# Substitutions in a minibinder against a Stenotrophomonas chagasin-domain protein

The site on this proteinase inhibitor I42 chagasin domain-containing protein from Stenotrophomonas posed a problem of mixed chemistry. Its strands and loops placed acidic and basic side chains among tryptophans, leucines and exposed backbone. A binder had to cover the nonpolar surfaces while replacing the hydrogen bonds that polar groups would otherwise make with water.

All structures and binding outcomes described here were computed, and none was measured.

Target sequence: MVGCKGGDGQDGPGAAPAAATPPVLVLNRDDDGRPVQVLTGQRVEVRLPAHSASGYRCWLRATPSSLLDLEQEPARVAGAHAWRFRALAAGQGELLFECGQELGSSERRVFAFHMRVR

Starting minibinder, 66 residues: MPILLQDPRNDLAFLARRDGDYYLVIRFSARGAKPFRYSREELEYRYEGYAPSIYEAVLRLLEANQ

Backbone model:
């Protein structure tokens, strides 16, 4: 049988693959009011519903700009709008959205994502 | 001629103007100014994600140049 010669490469591959960018963290309405853990350098995408027939949509109200940068202008995805951010610095802050119908409704809902960046 | 788009309840502001077949937009935040160039269609789609006052101003900019 195979006997005696194994490789002995103690020069392991190292941790170079760990330098890969963390996956995009996707948030939706179910994350409202909960702490959200994020790593510095990580991208965060918020998806909130849009209903064109009713004119219901959401919009960005406030960004904790010392912590997050809006990388792209908002985008359409199926049945929703999406906002993509990059976490820039450690800290805490609230990322706020407001939703409602296009006509100035007296009933608007605020979504608050409690961002904790490390 | 650029127009200023902002909402007192937002922490963002925009300067936007038509430049030929495209629209030039500068977005201002605490992190500085970020320039963008959009087609008409792209500007309309992307600004749906901002406050109604900003979006309505974008729509009027698009109508004025159509």
């Amino acid at each position: 049988m195979v006997g005696c010669k194994g490789g002995d490469g103690q020069d392991g591959p190292g941790a170079a693959p760990a330098a890969a960018t963390p996956p995009v963290l996707v948030l939706n309405r179910d994350d409202d009011g909960r702490p959200v853990q994020v790593l510095t350098g990580q991208r965060v995408e918020v998806r909130l519903p849009a209903h064109s027939a009713s004119g219901y949509r959401c919009w960005l109200r406030a960004t904790p700009s010392s912590l997050l940068d809006l990388e792209q202008e908002p985008a359409r995805v199926a049945g929703a709008h999406a906002w993509r951010f990059r976490a820039l610095a450690a800290g805490q802050g609230e990322l706020l959205f407001e939703c409602g119908q296009e006509l100035g409704s007296s009933e608007r809902r605020v979504f608050a994502f409690h961002m904790r960046v490390r | 001629m650029p127009i200023l788009l902002q909402d007192p309840r937002n922490d963002l502001a925009f300067l936007a103007r038509r430049d030929g077949d495209y629209y030039l937009v500068i977005r201002f935040s605490a992190r500085g100014a970020k320039p963008f160039r959009y087609s008409r269609e792209e500007l309309e789609y992307r600004y749906e994600g901002y406050a109604p006052s900003i979006y309505e101003a974008v729509l009027r900019l698009l109508e004025a140049n159509q």

Every substitution was made in the binder. Each variant was built on and compared with the parent, meaning the best design up to that point, which was initially the starting design.

## Y38H, R46L and A51W

Binder Tyr38, in strand 4, and Arg46, in helix 1, both lay against target Glu73, with Arg46 also hydrogen-bonding to its backbone. Binder Ala51, in a loop, touched target Trp59. The prediction flagged this variant as probably looser than the parent. It could not be placed reliably on the target, and the three substitutions could not be judged separately.

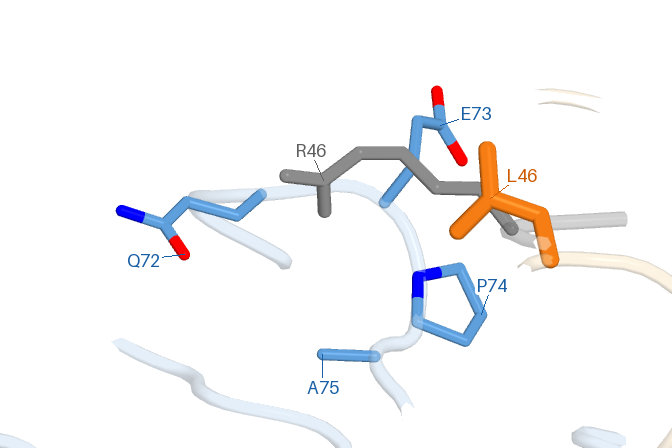
R46L overlaid on the parent's pose, with the old side chain in gray, the new one in orange and target Gln72, Glu73 and Pro74 in blue. The close-ups each come from a single predicted structure, whose polar contacts are dashed; some don't hold up in repeat predictions, and the text doesn't count them.

## A30Y and G49D

Binder loop residue Ala30 grazed target Ser65, while Gly49, at the end of helix 1, hydrogen-bonded through its backbone to target Trp83 and the backbone of target Leu60. In the modelling, the variant behaved as a compromised binder. No dependable complex emerged. Aspartate may have crowded the close backbone contact, although Tyr30 could also have contributed.

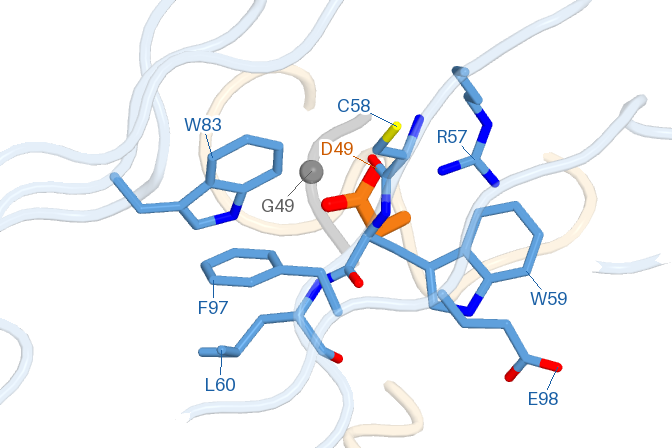
G49D overlaid on the parent's pose, near target Trp59, Leu60 and Trp83.

## K34G, G49R and Y55D

Binder Lys34, in strand 4, formed a salt bridge with target Asp69 and bonded to the target backbone at Leu70 and Glu71. Binder Gly49 held its backbone bonds, and Tyr55, in helix 2, brushed target Arg57 and Glu102. Predicted recognition of the target was poorer in this variant. Its placement was uncertain, leaving a lost charge pair and added bulk at position 49 as possible causes.

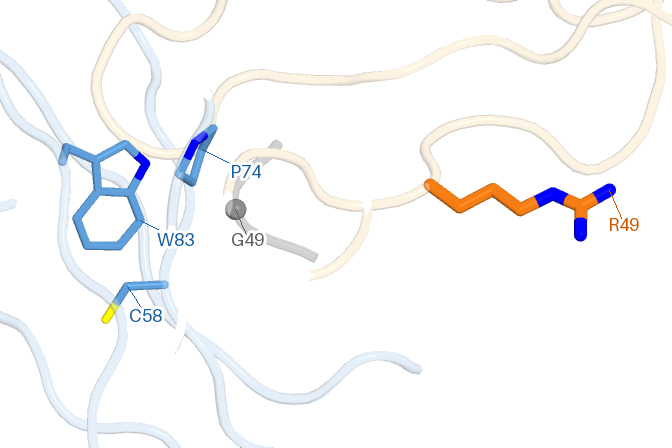
G49R overlaid on the parent's pose, near target Cys58, Pro74 and Trp83.

## R31I and R46H

Binder loop residue Arg31 bonded to the backbone of target Ser65 and Ser66 and rested against both and target Leu88. Binder Arg46 engaged target Glu73. Applied to the parent, the pair disfavored computed binding. No clear pose resulted. Isoleucine cannot donate a side-chain hydrogen bond and histidine lacks arginine's reach, so either might have left target backbone without a partner.

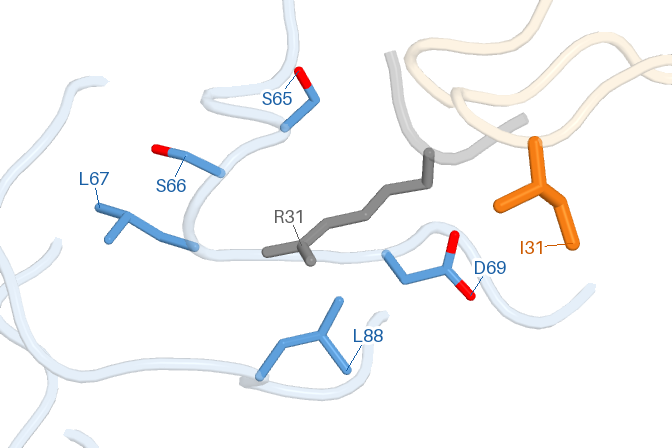
R31I overlaid on the parent's pose, near target Ser65, Ser66 and Leu88.

## D11K and Y50S

Binder Asp11, in strand 2, touched target Ala62 and bonded to the target backbone at Thr63. Binder Tyr50, between the helices, lay across target Leu70, Glu73 and Pro74, hydrogen-bonding to Glu73 and, through its backbone, to target Arg57. These substitutions were expected to weaken binding. The complex was unresolved. Serine plausibly left the tyrosine's patch uncovered, but the charge reversal was not isolated.

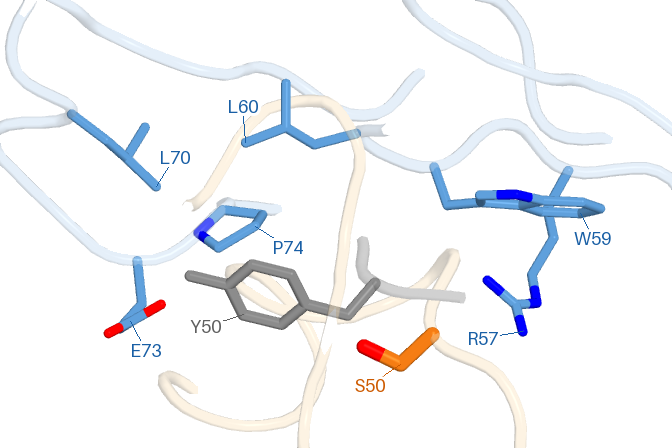
Y50S overlaid on the parent's pose, near target Leu70, Glu73 and Pro74.

## F36E, E48D and Y50E

Binder Phe36, in strand 4, and Tyr50 both contacted target Glu73, while binder Glu48, in helix 1, bonded to target His81 and, by its backbone, target Arg57. In the prediction, the variant seemed to bind less strongly than the parent. It had no trustworthy pose. New carboxylates beside target Glu73 could have been repelled, and the shorter Asp48 might have missed the histidine.

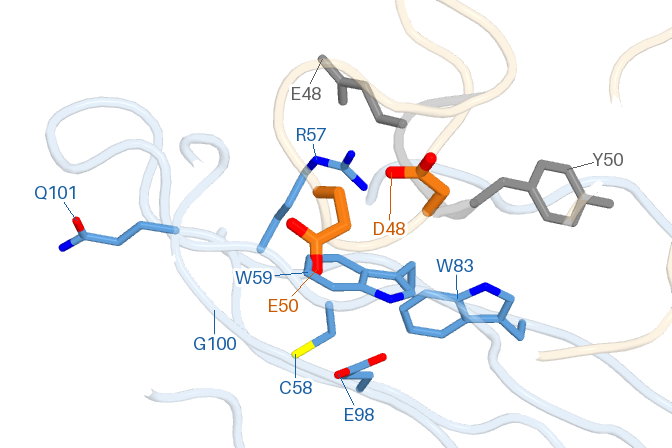
E48D and Y50E overlaid on the parent's pose, with target Arg57, Trp59 and Trp83.

## P52G

Binder Pro52 began helix 2 and sat against target Trp59. The calculation flagged P52G as probably looser than the parent. Although no firm pose was obtained, this substitution stood alone. Glycine likely gave up both the ring's contact with the tryptophan and the rigidity that proline lent the start of the helix.

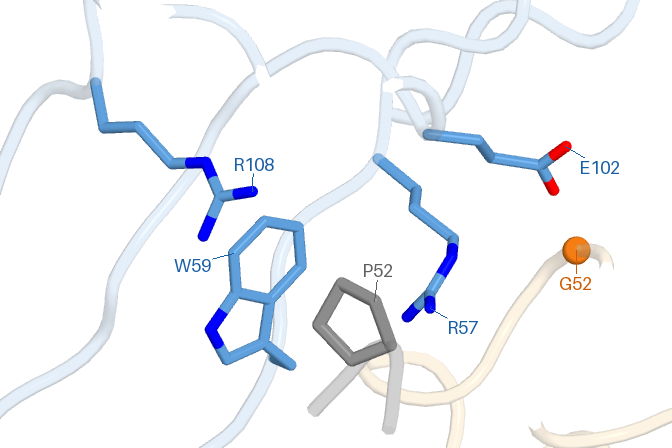
P52G overlaid on the parent's pose, near target Arg57 and Trp59.

## A30L, Y47F and A51P

Binder Ala30 skimmed target Ser65, Tyr47 in helix 1 leaned on target Glu73, and Ala51 met target Trp59. The variant behaved as an improved binder in the modelling and became the parent.

Pro51 kept the tryptophan contact, Leu30 still only skimmed the serine, and Phe47 had no consistent partner. Binder Phe36 also lost contact with target Glu73. The contacts did not explain the gain. Proline may have stiffened the loop between the helices, but no substitution could be credited individually.

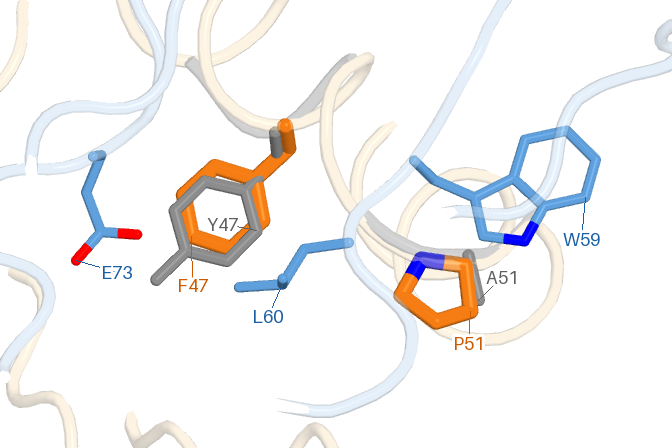
A51P and Y47F, with target Trp59, Leu60 and Glu73.

## G49V and P51S

Binder Gly49 bonded to target Leu60 and Trp83, and the new Pro51 rested on target Trp59. In this variant, modelled recognition was far poorer. No convincing complex formed in the prediction. Branched valine may have obstructed the backbone approach, while serine may have loosened the adjoining loop.

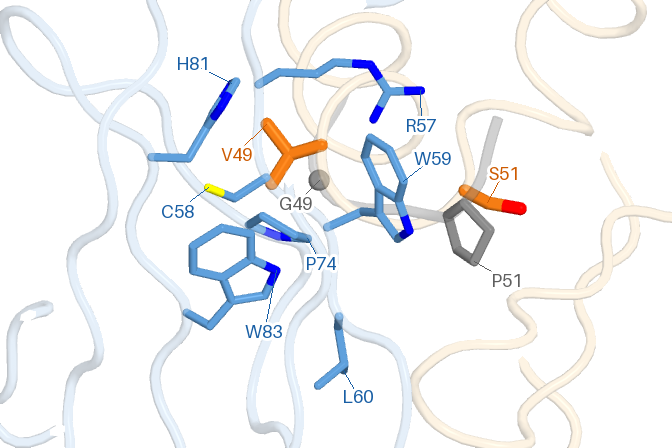
G49V and P51S overlaid on the parent's pose, near target Trp59, Leu60 and Trp83.

## G49A

This substitution added just a methyl group where the binder's backbone met target Leu60 and Trp83. Applied to the parent, it strongly disfavored predicted binding. The variant could not be positioned with confidence. Alanine has the same backbone bonding groups as glycine, so the likely problem was either a lack of room or a backbone conformation that only glycine adopts easily.

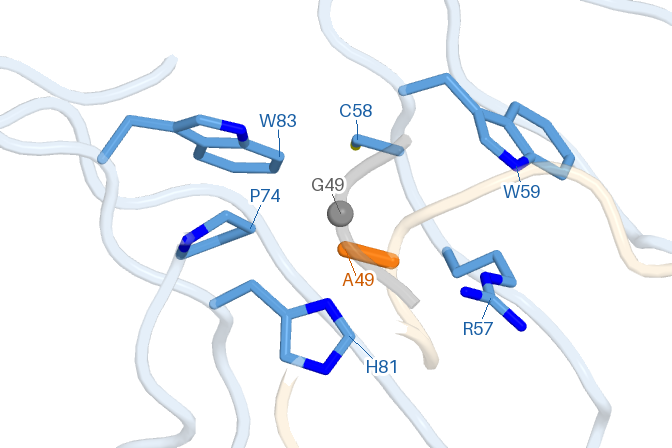
G49A, with target Cys58, Trp59, Pro74 and Trp83.

## R9Q

In the starting design, binder loop residue Arg9 had paired with target Glu98 while lying near the like charge of target Arg108. In the current parent it merely grazed target Arg61. R9Q was expected to improve binding greatly, and it was carried forward.

Gln9 settled against target Ala62 and made a backbone-to-backbone hydrogen bond with target Thr63. Neighboring binder Asn10 gained contact with target Leu60 and Ala62, including a bond to the latter's backbone, although binder Arg31 lost its bond to target Ser66. Removing a positive charge near target arginines may have let the whole loop move in.

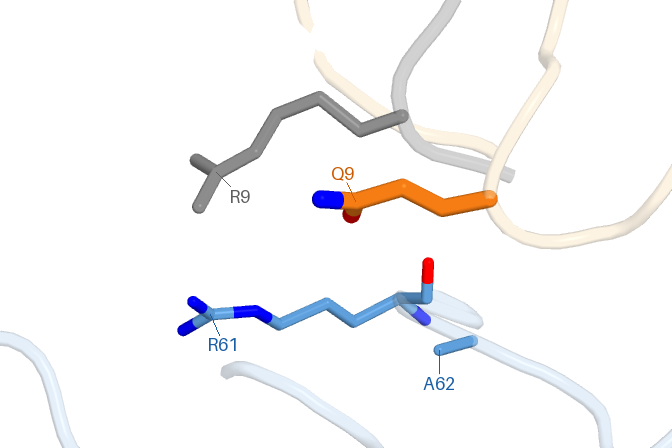
R9Q, with target Arg61 and Ala62.

## D11F

Binder Asp11 now touched and hydrogen-bonded to target Ser65. The D11F variant seemed, by computation, to bind less strongly than the parent. Phe11 kept the contact but not the bond, and binder Arg46 lost a bond to the backbone of target Pro74. New bonds from binder Asn10 to target Ser65 and binder Glu48 to target His81 apparently did not compensate. A polar partner probably suited the serine better.

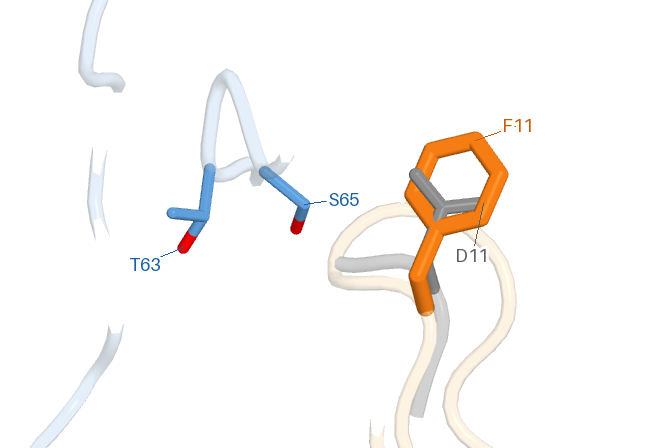
D11F, with target Thr63 and Ser65.

## E48F and G49A

Binder Glu48 lay against target His81 and bonded by its backbone to target Arg57, next to the bonds from Gly49 to target Leu60 and Trp83. The prediction flagged the pair as probably far looser than the parent. There was no reliable pose. G49A alone had already been very costly, so little could be learned about Phe48.

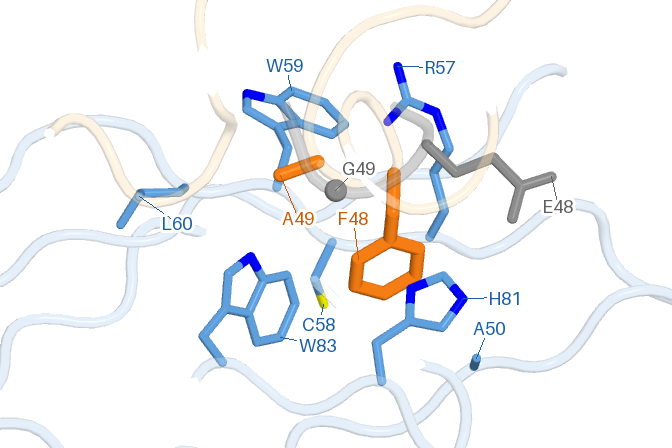
E48F and G49A overlaid on the parent's pose, near target Arg57, His81 and Trp83.

## N10A and R27Y

Binder loop residue Asn10 bonded to the target backbone at Leu60, Ala62 and Thr63, and to the threonine's side chain. Binder Arg27, in strand 3, bonded to the backbone of target Leu70 and formed a salt bridge with target Glu73. The variant behaved as a severely compromised binder in the modelling. Its pose was undetermined, and losing either polar network could have been responsible.

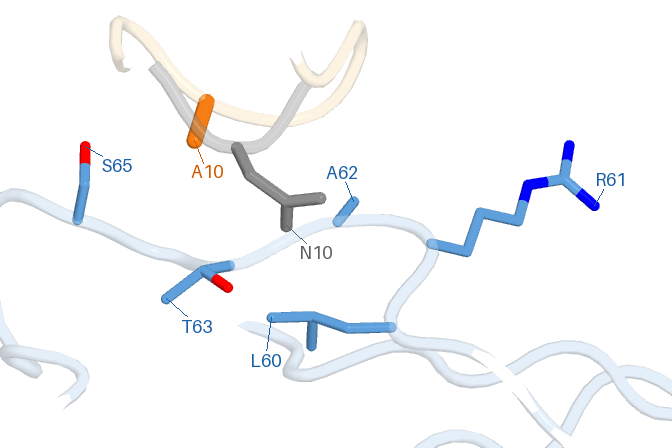
N10A overlaid on the parent's pose, near target Leu60, Ala62 and Thr63.

## F47P and E48A

In binder helix 1, Phe47 made only glancing contact with target Glu73, and Glu48 engaged target His81 and Arg57. Predicted recognition was much poorer in this variant. No settled arrangement was found. Proline could have distorted the helix leading into Gly49, and alanine could have surrendered the histidine contact.

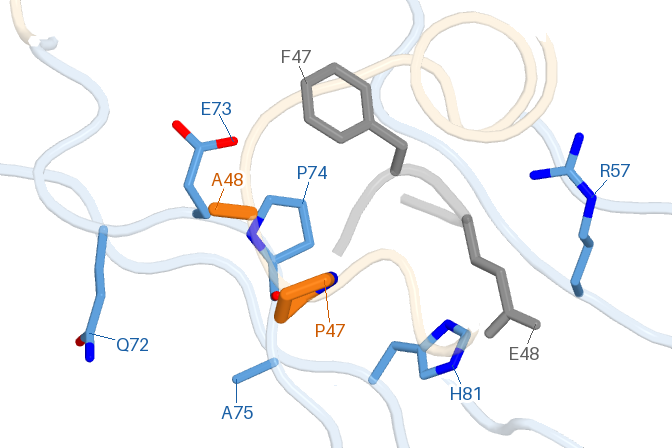
E48A and F47P overlaid on the parent's pose, near target Arg57, Glu73 and His81.

## M1L, G49A and P52G

The binder's terminal Met1 had no regular target contact, Gly49 bonded to target Leu60 and Trp83, and Pro52 covered target Trp59. Applied to the parent, these substitutions heavily disfavored computed binding. The complex was poorly defined. G49A and P52G had each been unfavorable alone, so the result needed no contribution from Leu1.

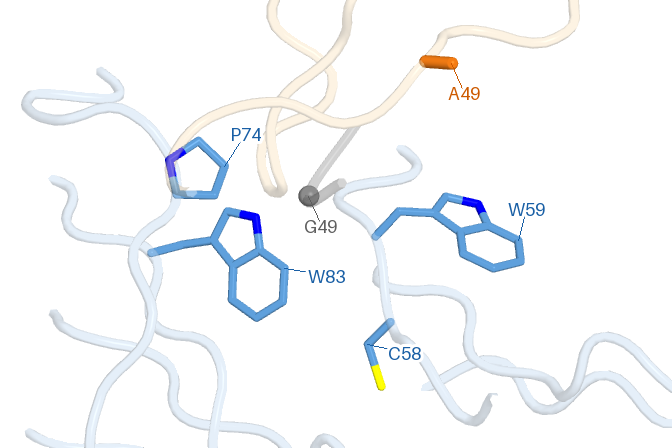
G49A overlaid on the parent's pose, near target Cys58, Trp59 and Trp83.

## R27P and Y50F

Binder Arg27 and Tyr50 both engaged target Leu70 and Glu73, meeting the glutamate with a salt bridge and a hydrogen bond, respectively. The pair was expected to weaken binding greatly. No credible pose was available. Both substitutions removed polar partners of that glutamate, and proline may also have disrupted strand 3, so the value of the tyrosine hydroxyl remained open.

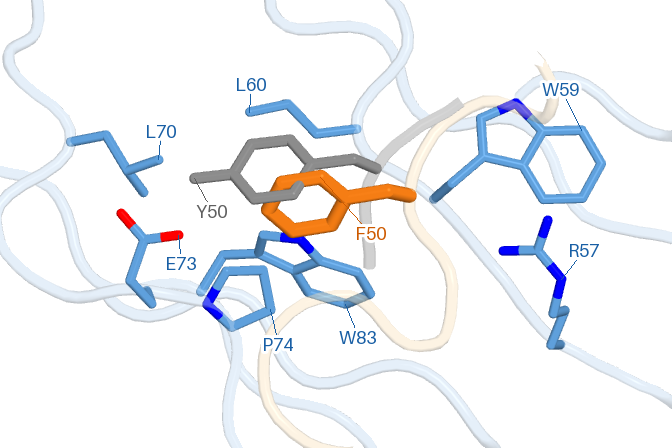
Y50F overlaid on the parent's pose, near target Leu70, Glu73 and Pro74.

## Y22D and Y45F

Binder Tyr22, in strand 3, made no lasting target contact, and Tyr45, in helix 1, now just reached target Pro74. In the prediction, this variant seemed to bind more strongly than the parent, which it replaced.

Phe45 lay against target Ala75, Arg76 and His81, with a backbone bond to the histidine. Binder Arg46 gained contact with target Gln72, and binder Glu48 bonded to target His51. Losing the hydroxyl may have let the ring seat more closely. Asp22 stayed out of contact, but an indirect effect was not excluded.

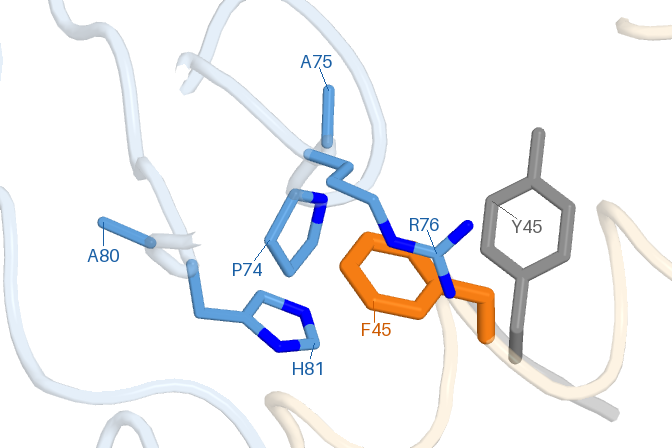
Y45F, with target Ala75, Arg76 and His81.

## A16V and F36W

Binder Ala16, in strand 2, had no stable target partner, while Phe36 now rested on target Gln72. The calculation flagged the pair as probably tighter than the parent, and both substitutions were kept.

Trp36 retained the glutamine contact and added a hydrogen bond to target Glu73. Binder Glu48 bonded to target His81 again, while binder Arg27 lost a bond to the backbone of target Glu71, and Phe45 lost its contact with target Ala75 and its bond to target His81. The indole NH, a donor that phenylalanine lacks, plausibly helped, although Val16 might have contributed through the fold without touching the target.

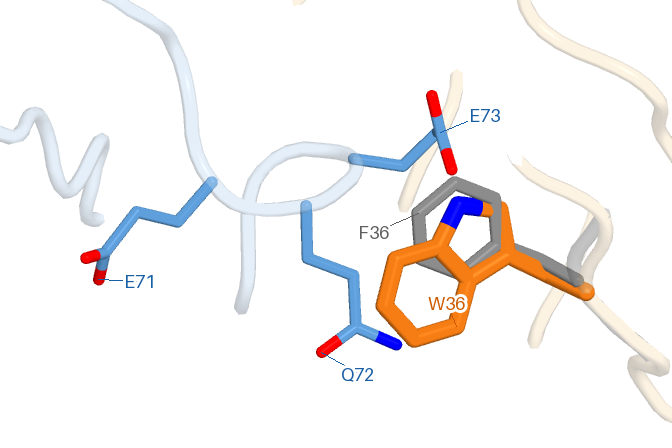
F36W, with target Glu71, Gln72 and Glu73.

## The design with R9Q, A16V, Y22D, A30L, F36W, Y45F, Y47F and A51P

This last variant was the best overall. Its interface was modelled with confidence, and its predicted binding was far better than that of the starting design.

Final sequence: MPILLQDPQNDLAFLVRRDGDDYLVIRFSLRGAKPWRYSREELEFRFEGYPPSIYEAVLRLLEANQ

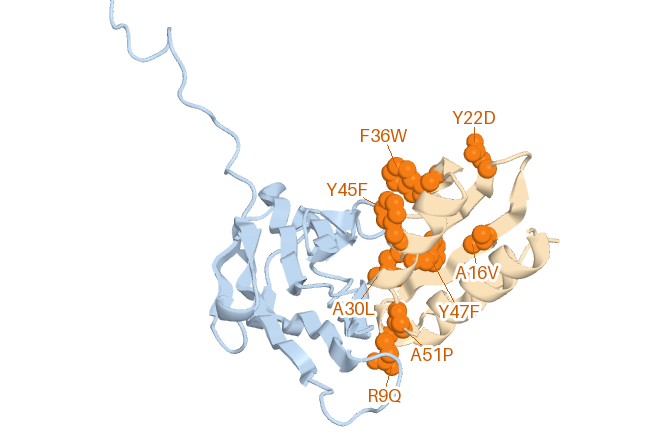
The whole final complex, with the target in pale blue, the binder in pale orange and the side chains that differ from the start as orange spheres.

## What the predictions favored

The clearest preference lay at the junction of the binder's helices. The predictions favored glycine at position 49, bonded through its backbone to target Leu60 and Trp83, and proline at 52 against target Trp59. Single substitutions supported both. Binder Tyr50 across target Leu70, Glu73 and Pro74, and Pro51 on the tryptophan, were supported only by combined changes.

Along the target stretch from Leu60 to Ser65, the predictions favored polar binder residues without positive charge: glutamine over arginine at 9, aspartate over phenylalanine at 11 and, less certainly, asparagine at 10 for its bonds to the target backbone.

Around target Glu73, the favored design supplied hydrogen-bond donors and aromatic surfaces through binder Arg27, Trp36, Tyr38, Arg46 and Tyr50. Binder Arg31 and Lys34 offered long basic side chains near target Asp69, while Phe45 met target Arg76 and Glu48 met target His81. None of these positions was varied alone.

The changes to avoid, on these predictions, were any side chain at binder position 49 and loss of the proline at 52. Combined variants also cautioned against acids facing target Glu73, removal of donors to the target backbone, and proline within strand 3 or helix 1.